# Reshaping a nanobody surface against a double-psi beta-barrel protein

An acidic side chain stood out on a strand of this target, because much of the surface around it was greasy and an arginine lay close by. The target was an RlpA-like protein double-psi beta-barrel domain-containing protein from an unclassified member of Candidatus Omnitrophota. The binder was a nanobody, altered by a few residues at a time. All structures and binding effects described here were computed, and none was measured.

Target sequence: MHEKVDAIFTSEVVKYGAASWYSESDPHINRHTANGEIFDDTAWTCASWEYPFGTFLEVTNIATWESVVCRVNDRGPAKRLGRRIDLTKSAFRQIGDLRKGLIQVRVISLKK

Starting nanobody sequence: QVQLVESGGGLVQAGGSLRLSCAASGSVSDIVSMGWYRQAPGKQREVVATSRIYGTPNYADSVKGRFTISRDNDKNTVDLQMNNLKPEDTADYYCRAIMIISSSGAGDYWGQGTQVTVSS

This is the structural model for those sequences.
């Protein structure tokens, strides 16, 4: 049966991996993100190597199914760390405990 | 702004069913997902089920097979059909919408909640 499956998801790649958070209190954080914005810990933004700036990502903790949406405005995490994505503190606390530092997530690019 | 209004809560015997509904009104064009959370007295709020506008829903392990989330994009509603209810499902149930609020930002809105009580 050819059903009109949610065609929006046929063009999206689901990716899994570790997410961490970063904050302007981190001494290695630049005042400006890689796309030139002023870093804002209170905004739901994220750092990724895998998506264009301005992309909205749905990031879901796969242990709890809590989700957050972040807009890519930065590059990172450092590739040697093997992490998928870094979130601002405000975004990360929507889906994880800041004290744990790392959570396993599902990342889906949103088509807007 | 977005307003979320829950309905359908109440008292039901164990083994029974309830259907919760959440209607979103206002500036609803950029809802990414809607979902249900619950909080029992003295416990932390937890996710029950989420429905993305594009994709399959996700469920907490404790409700899989018993609860079904469904979404009506024309009405901007999300419903939670709760079957085979157990006393441990007793909680305040909250609707949440996660949204792209502007070209540069995302955020969320919460409903006021509706009480579900499951008697043994």
């Amino acid at each position: 049966m050819h059903e009109k499956v949610d065609a929006i998801f046929t063009s999206e790649v689901v990716k899994y991996g570790a997410a961490s958070w970063y904050s302007e209190s981190d001494p290695h954080i630049n005042r400006h993100t890689a796309n030139g914005e002023i870093f804002d810990d209170t905004a739901w933004t994220c750092a990724s190597w895998e998506y264009p700036f301005g992309t909205f990502l749905e990031v879901t903790n796969i242990a709890t199914w809590e989700s957050v949406v972040c807009r890519v405005n930065d590059r990172g995490p450092a590739k040697r760390l093997g992490r998928r994505i870094d979130l601002t503190k405000s975004a990360f606390r929507q889906i994880g405990d800041l004290r744990k530092g790392l959570i396993q997530v599902r990342v889906i690019s949103l088509k807007k | 702004q977005v307003q979320l209004v829950e309905s359908g809560g109440g008292l039901v015997q164990a083994g029974g069913s309830l259907r919760l509904s959440c209607a979103a009104s206002g500036s609803v064009s950029d809802i990414v997902s809607m979902g249900w959370y619950r909080q029992a007295p003295g416990k932390q709020r937890e996710v029950v089920a989420t429905s993305r506008i594009y994709g399959t829903p996700n469920y907490a392990d404790s409700v899989k097979g018993r609860f079904t989330i469904s979404r009506d994009n024309d009405k901007n509603t999300v419903d939670l059909q709760m079957n085979n209810l157990k006393p441990e499902d007793t909680a305040d149930y909250y609707c949440r919408a996660i949204m792209i609020i502007s070209s540069s930002g995302a955020g969320d809105y919460w409903g006021q909640g509706t009480q579900v009580t499951v008697s043994s």

Residues were numbered sequentially along each chain, so the nanobody numbers follow no antibody scheme.

The acid was the target's Glu58, and its arginine neighbor was Arg106. In the starting model, the binder's Arg52 formed a salt bridge with Glu58 but also sat close to the like-charged Arg106. Around them, CDR1 and CDR2 met Val69, Leu110, Ile8 and Phe9 of the target, and the binder's Asp30 paired with the target's Lys112. CDR3 covered the target's Phe56, Ser67 and Val69 and reached Trp44. Each mutant below was built on the working design, meaning the best version so far, and was compared with it.

## S104G and D108I

The first mutant combined two CDR3 substitutions, S104G and D108I. It was predicted to bind far worse, so the working design stayed as it was. Before the change, the backbone of the binder's Ser104 hydrogen-bonded to the target's Arg71, while Asp108 lay against the target's Trp44. The mutant gave no reliable model of the complex, so its new contacts could not be read. Glycine may have loosened the loop, but the pair offered no way to divide the blame.

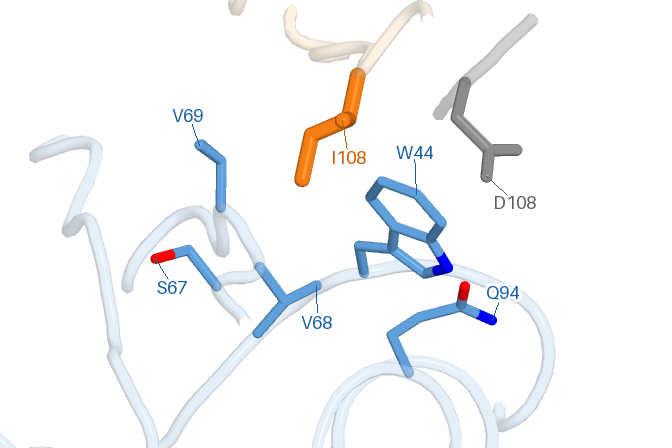
Close-up of D108I near the target's Trp44, Ser67, Val68, Val69 and Gln94, with the old side chain in gray, the new one in orange and target residues in blue. Throughout, dashed lines are the polar contacts of just the one model drawn; the text goes by what most predictions agree on, which may be fewer bonds.

## I100K

The next substitution, I100K, was also in CDR3. Predicted affinity fell sharply, and Ile100 was kept. That isoleucine had rested against the target's Phe56 and Lys112. With lysine, the binder's placement could no longer be modelled with confidence. A likely reason was charge: the substitution put a positive group where a greasy one had been, near a target lysine.

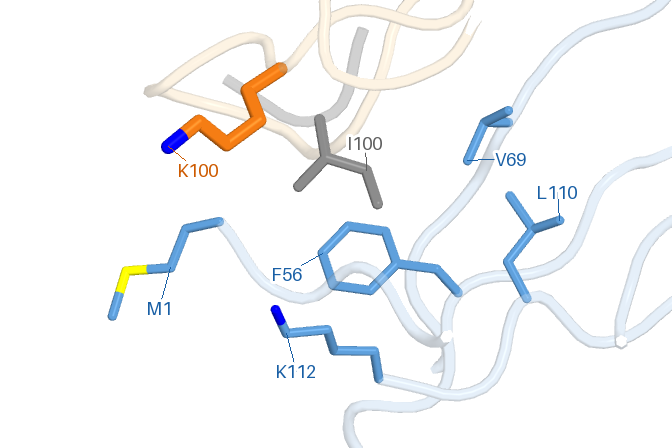
Close-up of I100K with the target's Met1, Phe56, Val69, Leu110 and Lys112.

## R52S

In CDR2, R52S replaced a long, charged side chain with a short, polar one. The mutant outperformed its parent in silico and became the new working design. Arg52 had made the salt bridge to the target's Glu58 while crowding Arg106; Ser52 kept a hydrogen bond to Glu58. Elsewhere, the binder's Val32 now touched Glu58, and Tyr54 reached the target's Ile108 and Leu110. Relief from the repulsion by Arg106 may have outweighed the lost salt bridge.

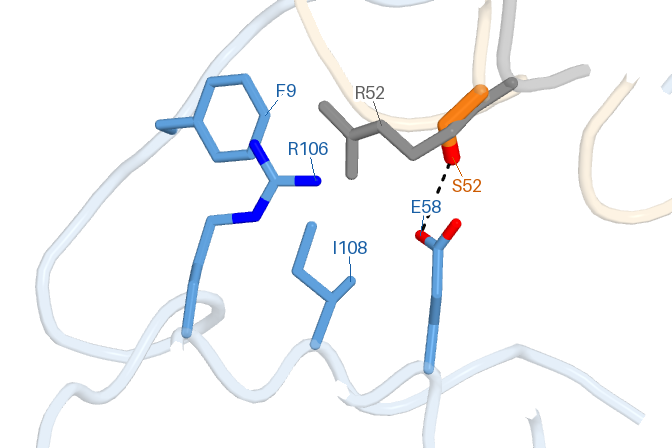
Close-up of R52S with the target's Phe9, Glu58, Arg106 and Ile108.

## N58S

N58S shortened another polar CDR2 side chain. The modelled interaction became weaker, and Asn58 was retained. Both residues lay against the target's Trp65, so the kind of contact did not change. The smaller serine probably covered less of that broad aromatic ring.

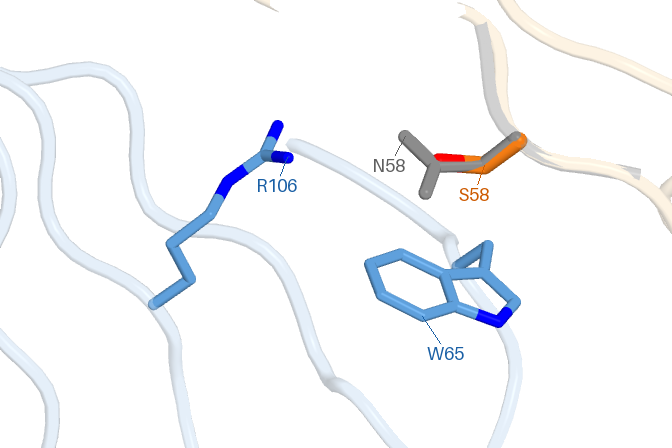
Close-up of N58S with the target's Trp65 and Arg106.

## S103R

S103R placed a large, positively charged side chain in CDR3. It was predicted to be neutral, and the working design was left alone. Ser103 had only grazed the target's Phe56 and Arg71, and Arg103 did no more. The added charge apparently found no partner there.

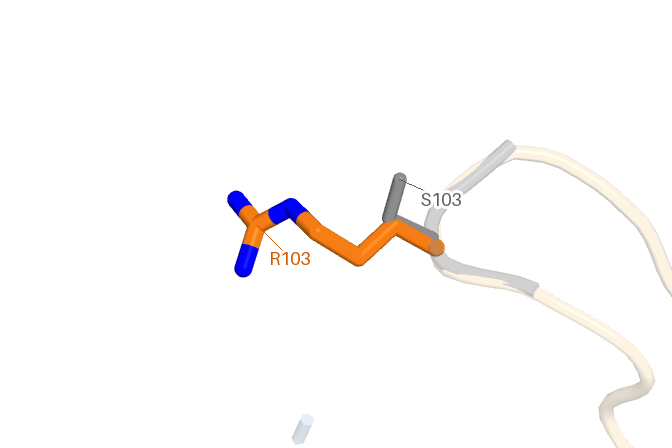
Close-up of S103R, with no target residue close enough to be drawn.

## I98V and D108K

Two CDR3 substitutions came together here: I98V, a slight trim, and D108K, a reversal of charge. The pair was predicted to be strongly deleterious and was dropped. Ile98 had touched the target's Ser67 and Val69, whereas Val98 kept only Val69. Asp108 had lain against the target's Trp44, but Lys108 made only glancing contact with Trp44 and Gln94. The binder's Arg96 also lost its hydrogen bond to Gln94, and Ala106 lost its contact with Phe56. Less greasy contact and the reversed charge could each have contributed, and this mutant could not separate them.

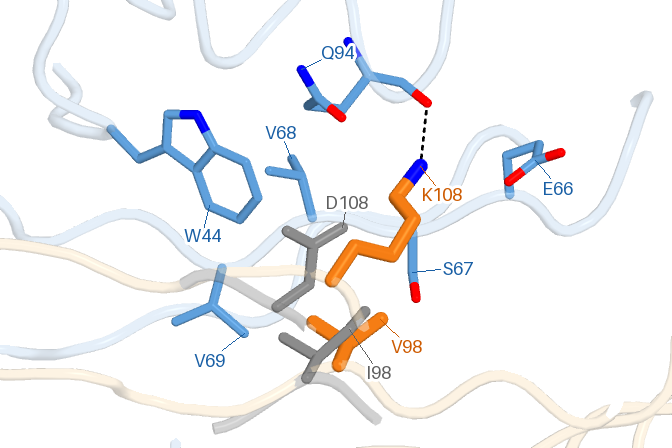
Close-up of I98V and D108K with the target's Trp44, Glu66, Ser67, Val68, Val69 and Gln94.

## Y59W and D108M

This mutant joined Y59W in CDR2 to D108M in CDR3. Its predicted affinity was essentially unchanged, so neither substitution was carried forward. Both Tyr59 and Trp59 touched the target's Trp65 only lightly, and Met108 still lay against Trp44, as Asp108 had. Yet the binder's Arg96 lost hydrogen bonds to the Ser67 backbone and to Gln94, and Ala106 moved off Phe56. The contacts did not explain why those losses carried no net penalty.

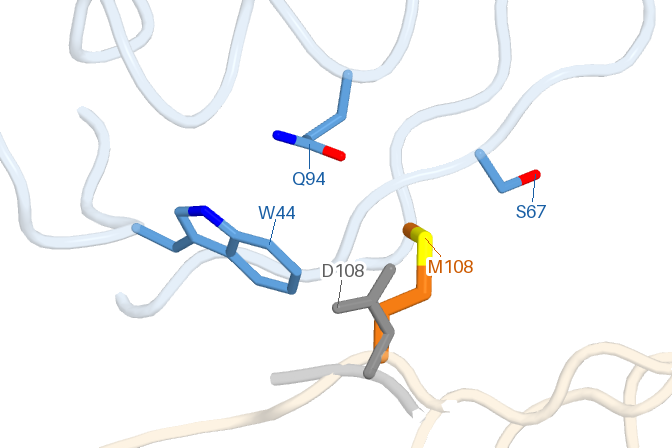
Close-up of D108M with the target's Trp44, Ser67 and Gln94.

## S102D

S102D introduced a negative charge in CDR3. The prediction showed no meaningful difference, and Ser102 stayed. Before and after, residue 102 merely brushed the target's Phe56. With so little contact to alter, the new charge probably had little to act on.

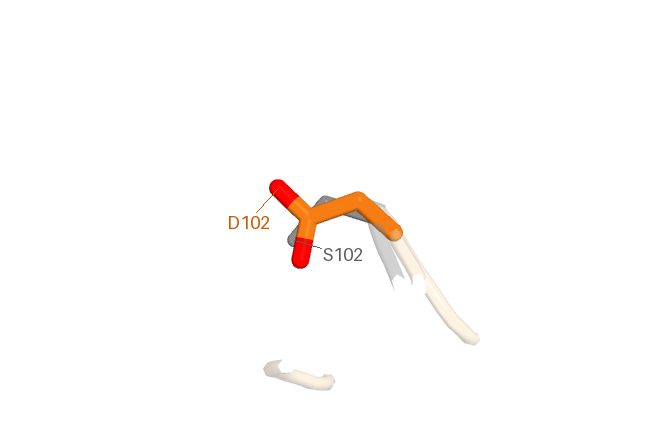
Close-up of S102D, with no target residue close enough to be drawn.

## A106S

A106S added a hydroxyl group to a small CDR3 side chain. This substitution left the modelled interaction about as strong as before, and Ala106 remained. Contact with the target's Phe56 and Val69 survived, and the serine side chain gained a hydrogen bond to the backbone of Val69. The cost of placing a polar group beside greasy residues may have offset that gain.

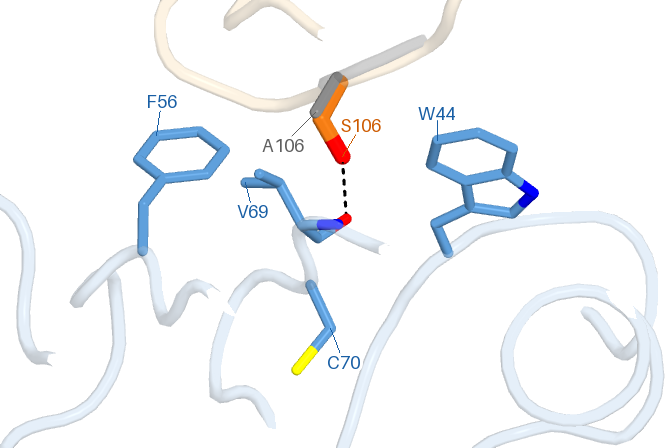
Close-up of A106S with the target's Trp44, Phe56, Val69 and Cys70.

## V32F

V32F enlarged a greasy side chain in CDR1. The mutant underperformed in silico, and the working design kept Val32. The valine had touched the target's Glu58, Val69 and Leu110; the phenylalanine held on to Val69 and Leu110 but lost Glu58. The bulkier ring probably suited this spot less well, even though it was also hydrophobic.

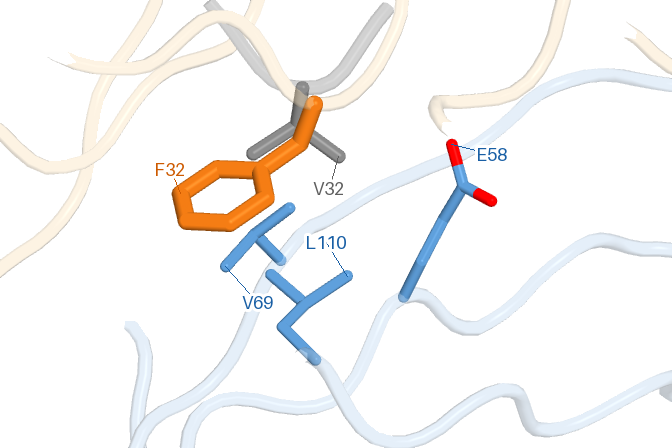
Close-up of V32F with the target's Glu58, Val69 and Leu110.

## N58M and D108I

N58M in CDR2 was paired with D108I in CDR3. Together they were predicted to bind far worse, and both were rejected. Met58 touched the target's Thr60, Trp65 and Arg106, more residues than Asn58 had, while Ile108 still met Trp44. The whole binder shifted, however. The binder's Ser33 gained a hydrogen bond to Glu58, and the backbone of Thr56 gained one to Arg106, but Arg96 lost its bond to Gln94 and Ala106 its contact with Phe56. Those two losses had also appeared in the neutral Y59W and D108M mutant, so they were not a sufficient explanation. Exchanging two polar side chains for greasy ones may have disfavored the original placement, but the cause could not be assigned to either.

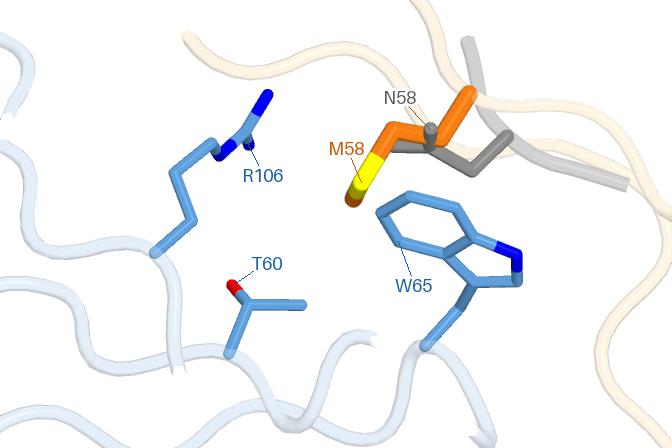
Close-up of N58M with the target's Thr60, Trp65 and Arg106.

## S104T

S104T added a methyl group at a CDR3 position while keeping the hydroxyl. It was predicted to be neutral, and serine was retained. The backbone hydrogen bond to the target's Arg71 persisted, and the threonine side chain added contact with the same arginine. That bond came from the backbone, which may be why the modest change of side chain mattered little.

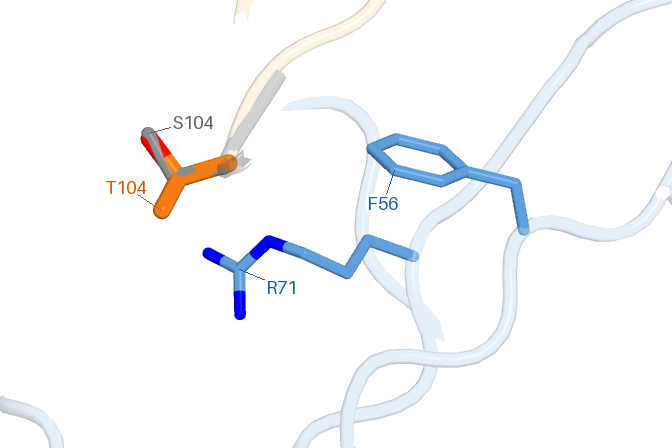
Close-up of S104T with the target's Phe56 and Arg71.

## S52A

S52A returned to CDR2 and removed the hydroxyl that R52S had introduced. Predicted affinity dropped by a large margin, so Ser52 stayed. Its hydrogen bond to the target's Glu58 disappeared, leaving alanine with only slight contact. The binder's Tyr54 gained contact with Ile8, while Val47 lost contact with Trp65. The likeliest reason for the decline was that alanine could not offer the acid a polar partner.

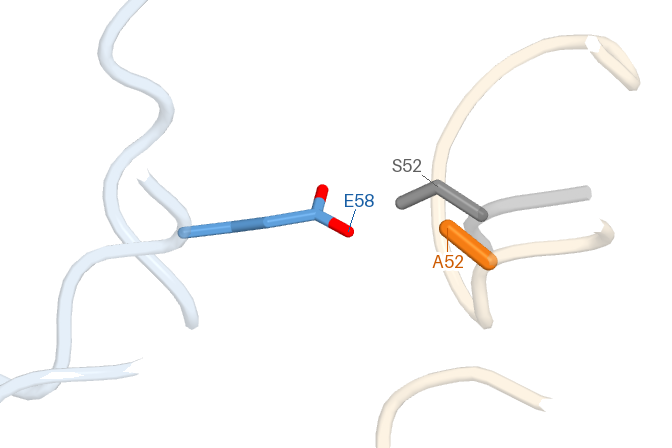
Close-up of S52A with the target's Glu58.

## Y54L and G55A

Two neighboring CDR2 substitutions, Y54L and G55A, were made together. The mutant was predicted to bind better, and both entered the working design. Tyr54 had touched the target's Ile108 and Leu110; Leu54 touched those two as well as Phe9 and Ser11. Gly55 had brushed Phe9, and Ala55 instead brushed Arg106 and Ile108. A fully hydrophobic side chain at position 54 probably suited this mostly greasy patch, though the contribution of each substitution remained unresolved.

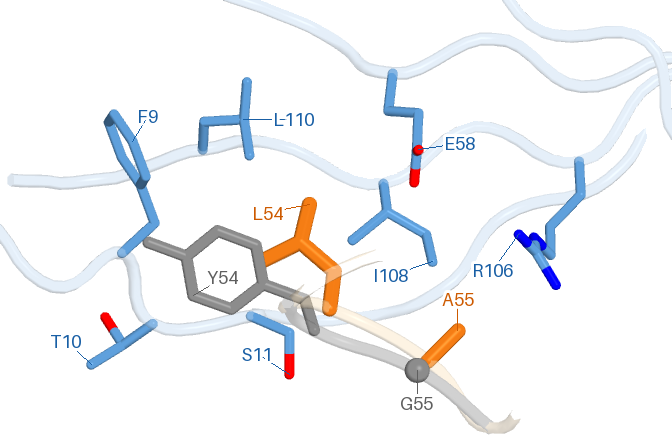
Close-up of Y54L and G55A, with the old binder laid onto the new pose, beside the target's Phe9, Thr10, Ser11, Glu58, Arg106, Ile108 and Leu110.

## S33N

S33N exchanged one polar CDR1 side chain for a longer one. The modelled interaction grew stronger, and Asn33 was carried forward. Ser33 had only skimmed the target's Glu58, whereas Asn33 hydrogen-bonded to it. The binder's Asn58 also gained a hydrogen bond to Arg106. The extra length of asparagine probably helped it reach the acid.

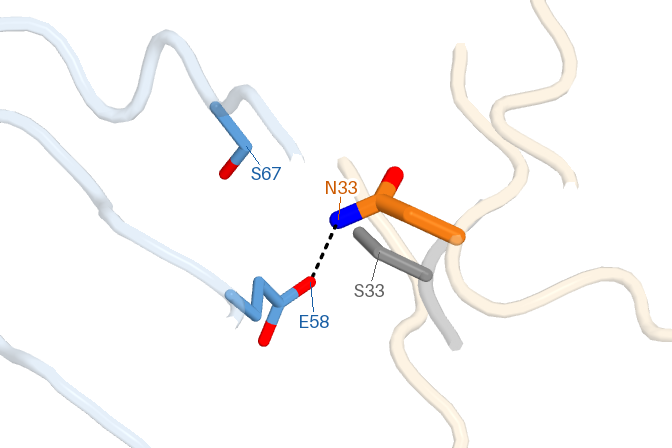
Close-up of S33N with the target's Glu58 and Ser67.

## V28I

V28I slightly enlarged a greasy CDR1 side chain. Predicted affinity neither rose nor fell appreciably, and Val28 was kept. Neither version made a steady contact with the target, which probably accounts for the flat result.

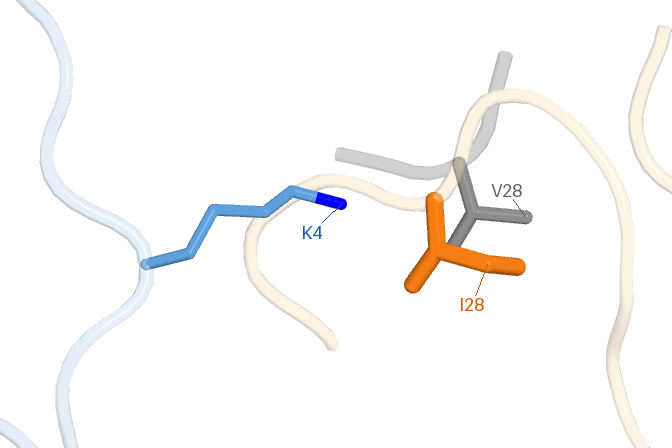
Close-up of V28I with the target's Lys4.

## S103D

S103D put a negative charge where S103R had earlier put a positive one. The outcome was again neutral, and Ser103 stayed. Both serine and aspartate only grazed the target's Phe56 and Arg71. Since neither sign of charge had a marked effect, this position seemed to lie at the margin of the interface.

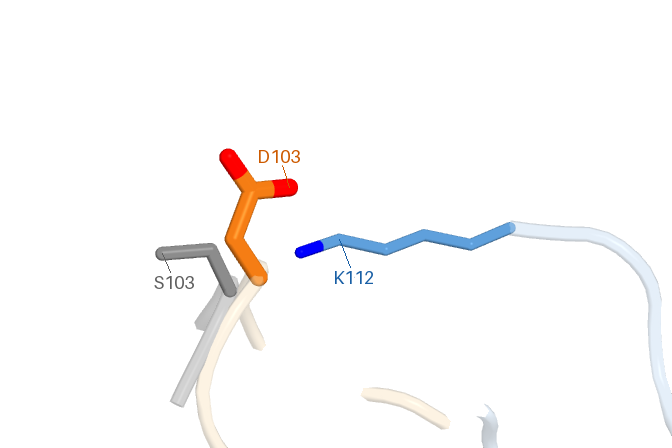
Close-up of S103D with the target's Lys112.

## S104T in the updated design

S104T was tried once more, now alongside the accepted CDR1 and CDR2 substitutions. It performed about as well as its parent in silico, and Ser104 remained. As before, the backbone bond to the target's Arg71 was preserved and the threonine added side-chain contact with that residue. The extra contact again brought no clear predicted benefit.

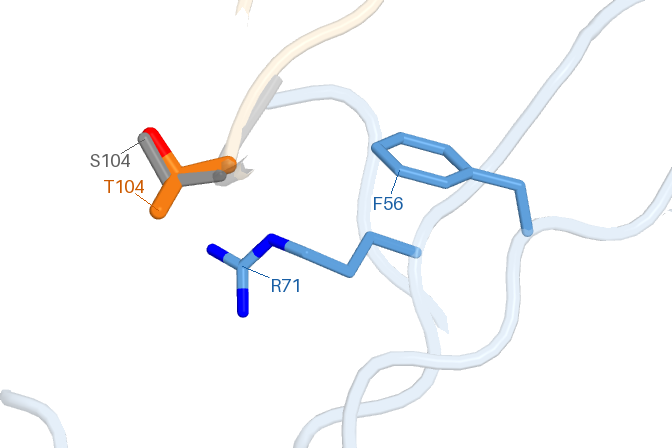
Close-up of S104T with the target's Phe56 and Arg71.

## The final design

The best design overall was the S33N mutant, which also carried R52S, Y54L and G55A. It was predicted to bind far better than the starting nanobody, and its interface was modelled with confidence.

Final nanobody sequence: QVQLVESGGGLVQAGGSLRLSCAASGSVSDIVNMGWYRQAPGKQREVVATSSILATPNYADSVKGRFTISRDNDKNTVDLQMNNLKPEDTADYYCRAIMIISSSGAGDYWGQGTQVTVSS

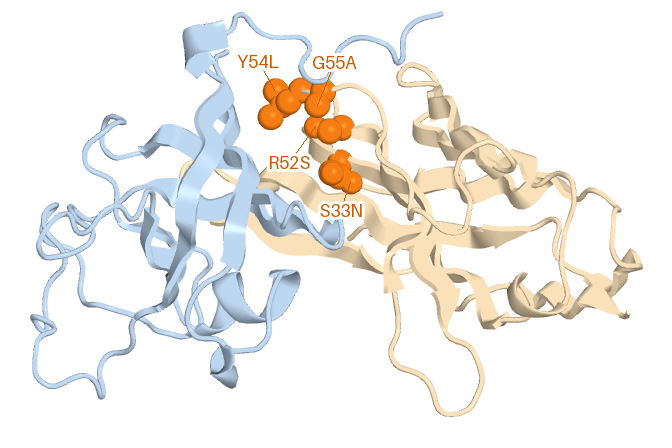
The whole final complex, with the target in pale blue, the binder in pale orange and the side chains that differ from the start shown as orange spheres.

## What this target wanted from a binder

Around the target's Glu58, the predictions favored compact, uncharged polar groups. Serine at binder position 52 outperformed both arginine and alanine, and asparagine at 33 outperformed serine. Nearby, asparagine at 58 was favored over serine; methionine was tested only alongside D108I, in a mutant that fared much worse.

The greasy patch formed by the target's Phe9, Ile108 and Leu110 appeared to favor leucine at position 54, although G55A arrived with it. Valine at 32 was preferred to phenylalanine, so added bulk was no sure improvement. Across CDR3, the predictions supported a hydrophobic residue at 100 and warned against lysine there. Isoleucine at 98 also made greasy contacts, but its trimming was tested only together with D108K. Position 106 accepted either alanine or serine.

Position 108 called for caution. Isoleucine and lysine there appeared only in mutants that fared much worse, while methionine appeared in a neutral one, always with another substitution. At 104, threonine was tolerated and the backbone contact with Arg71 was worth preserving; glycine remained uncertain because it was never tested alone. Asp30, paired with the target's Lys112, and Arg96, bonded to Ser67 and Gln94, also helped form the final interface, but neither was substituted. Positions 28, 102 and 103 offered little predicted leverage. Overall, the predictions favored matching the acid with small polar groups, covering the greasy surface with well-sized hydrophobic ones, and keeping positive charge away from Arg106 and Lys112.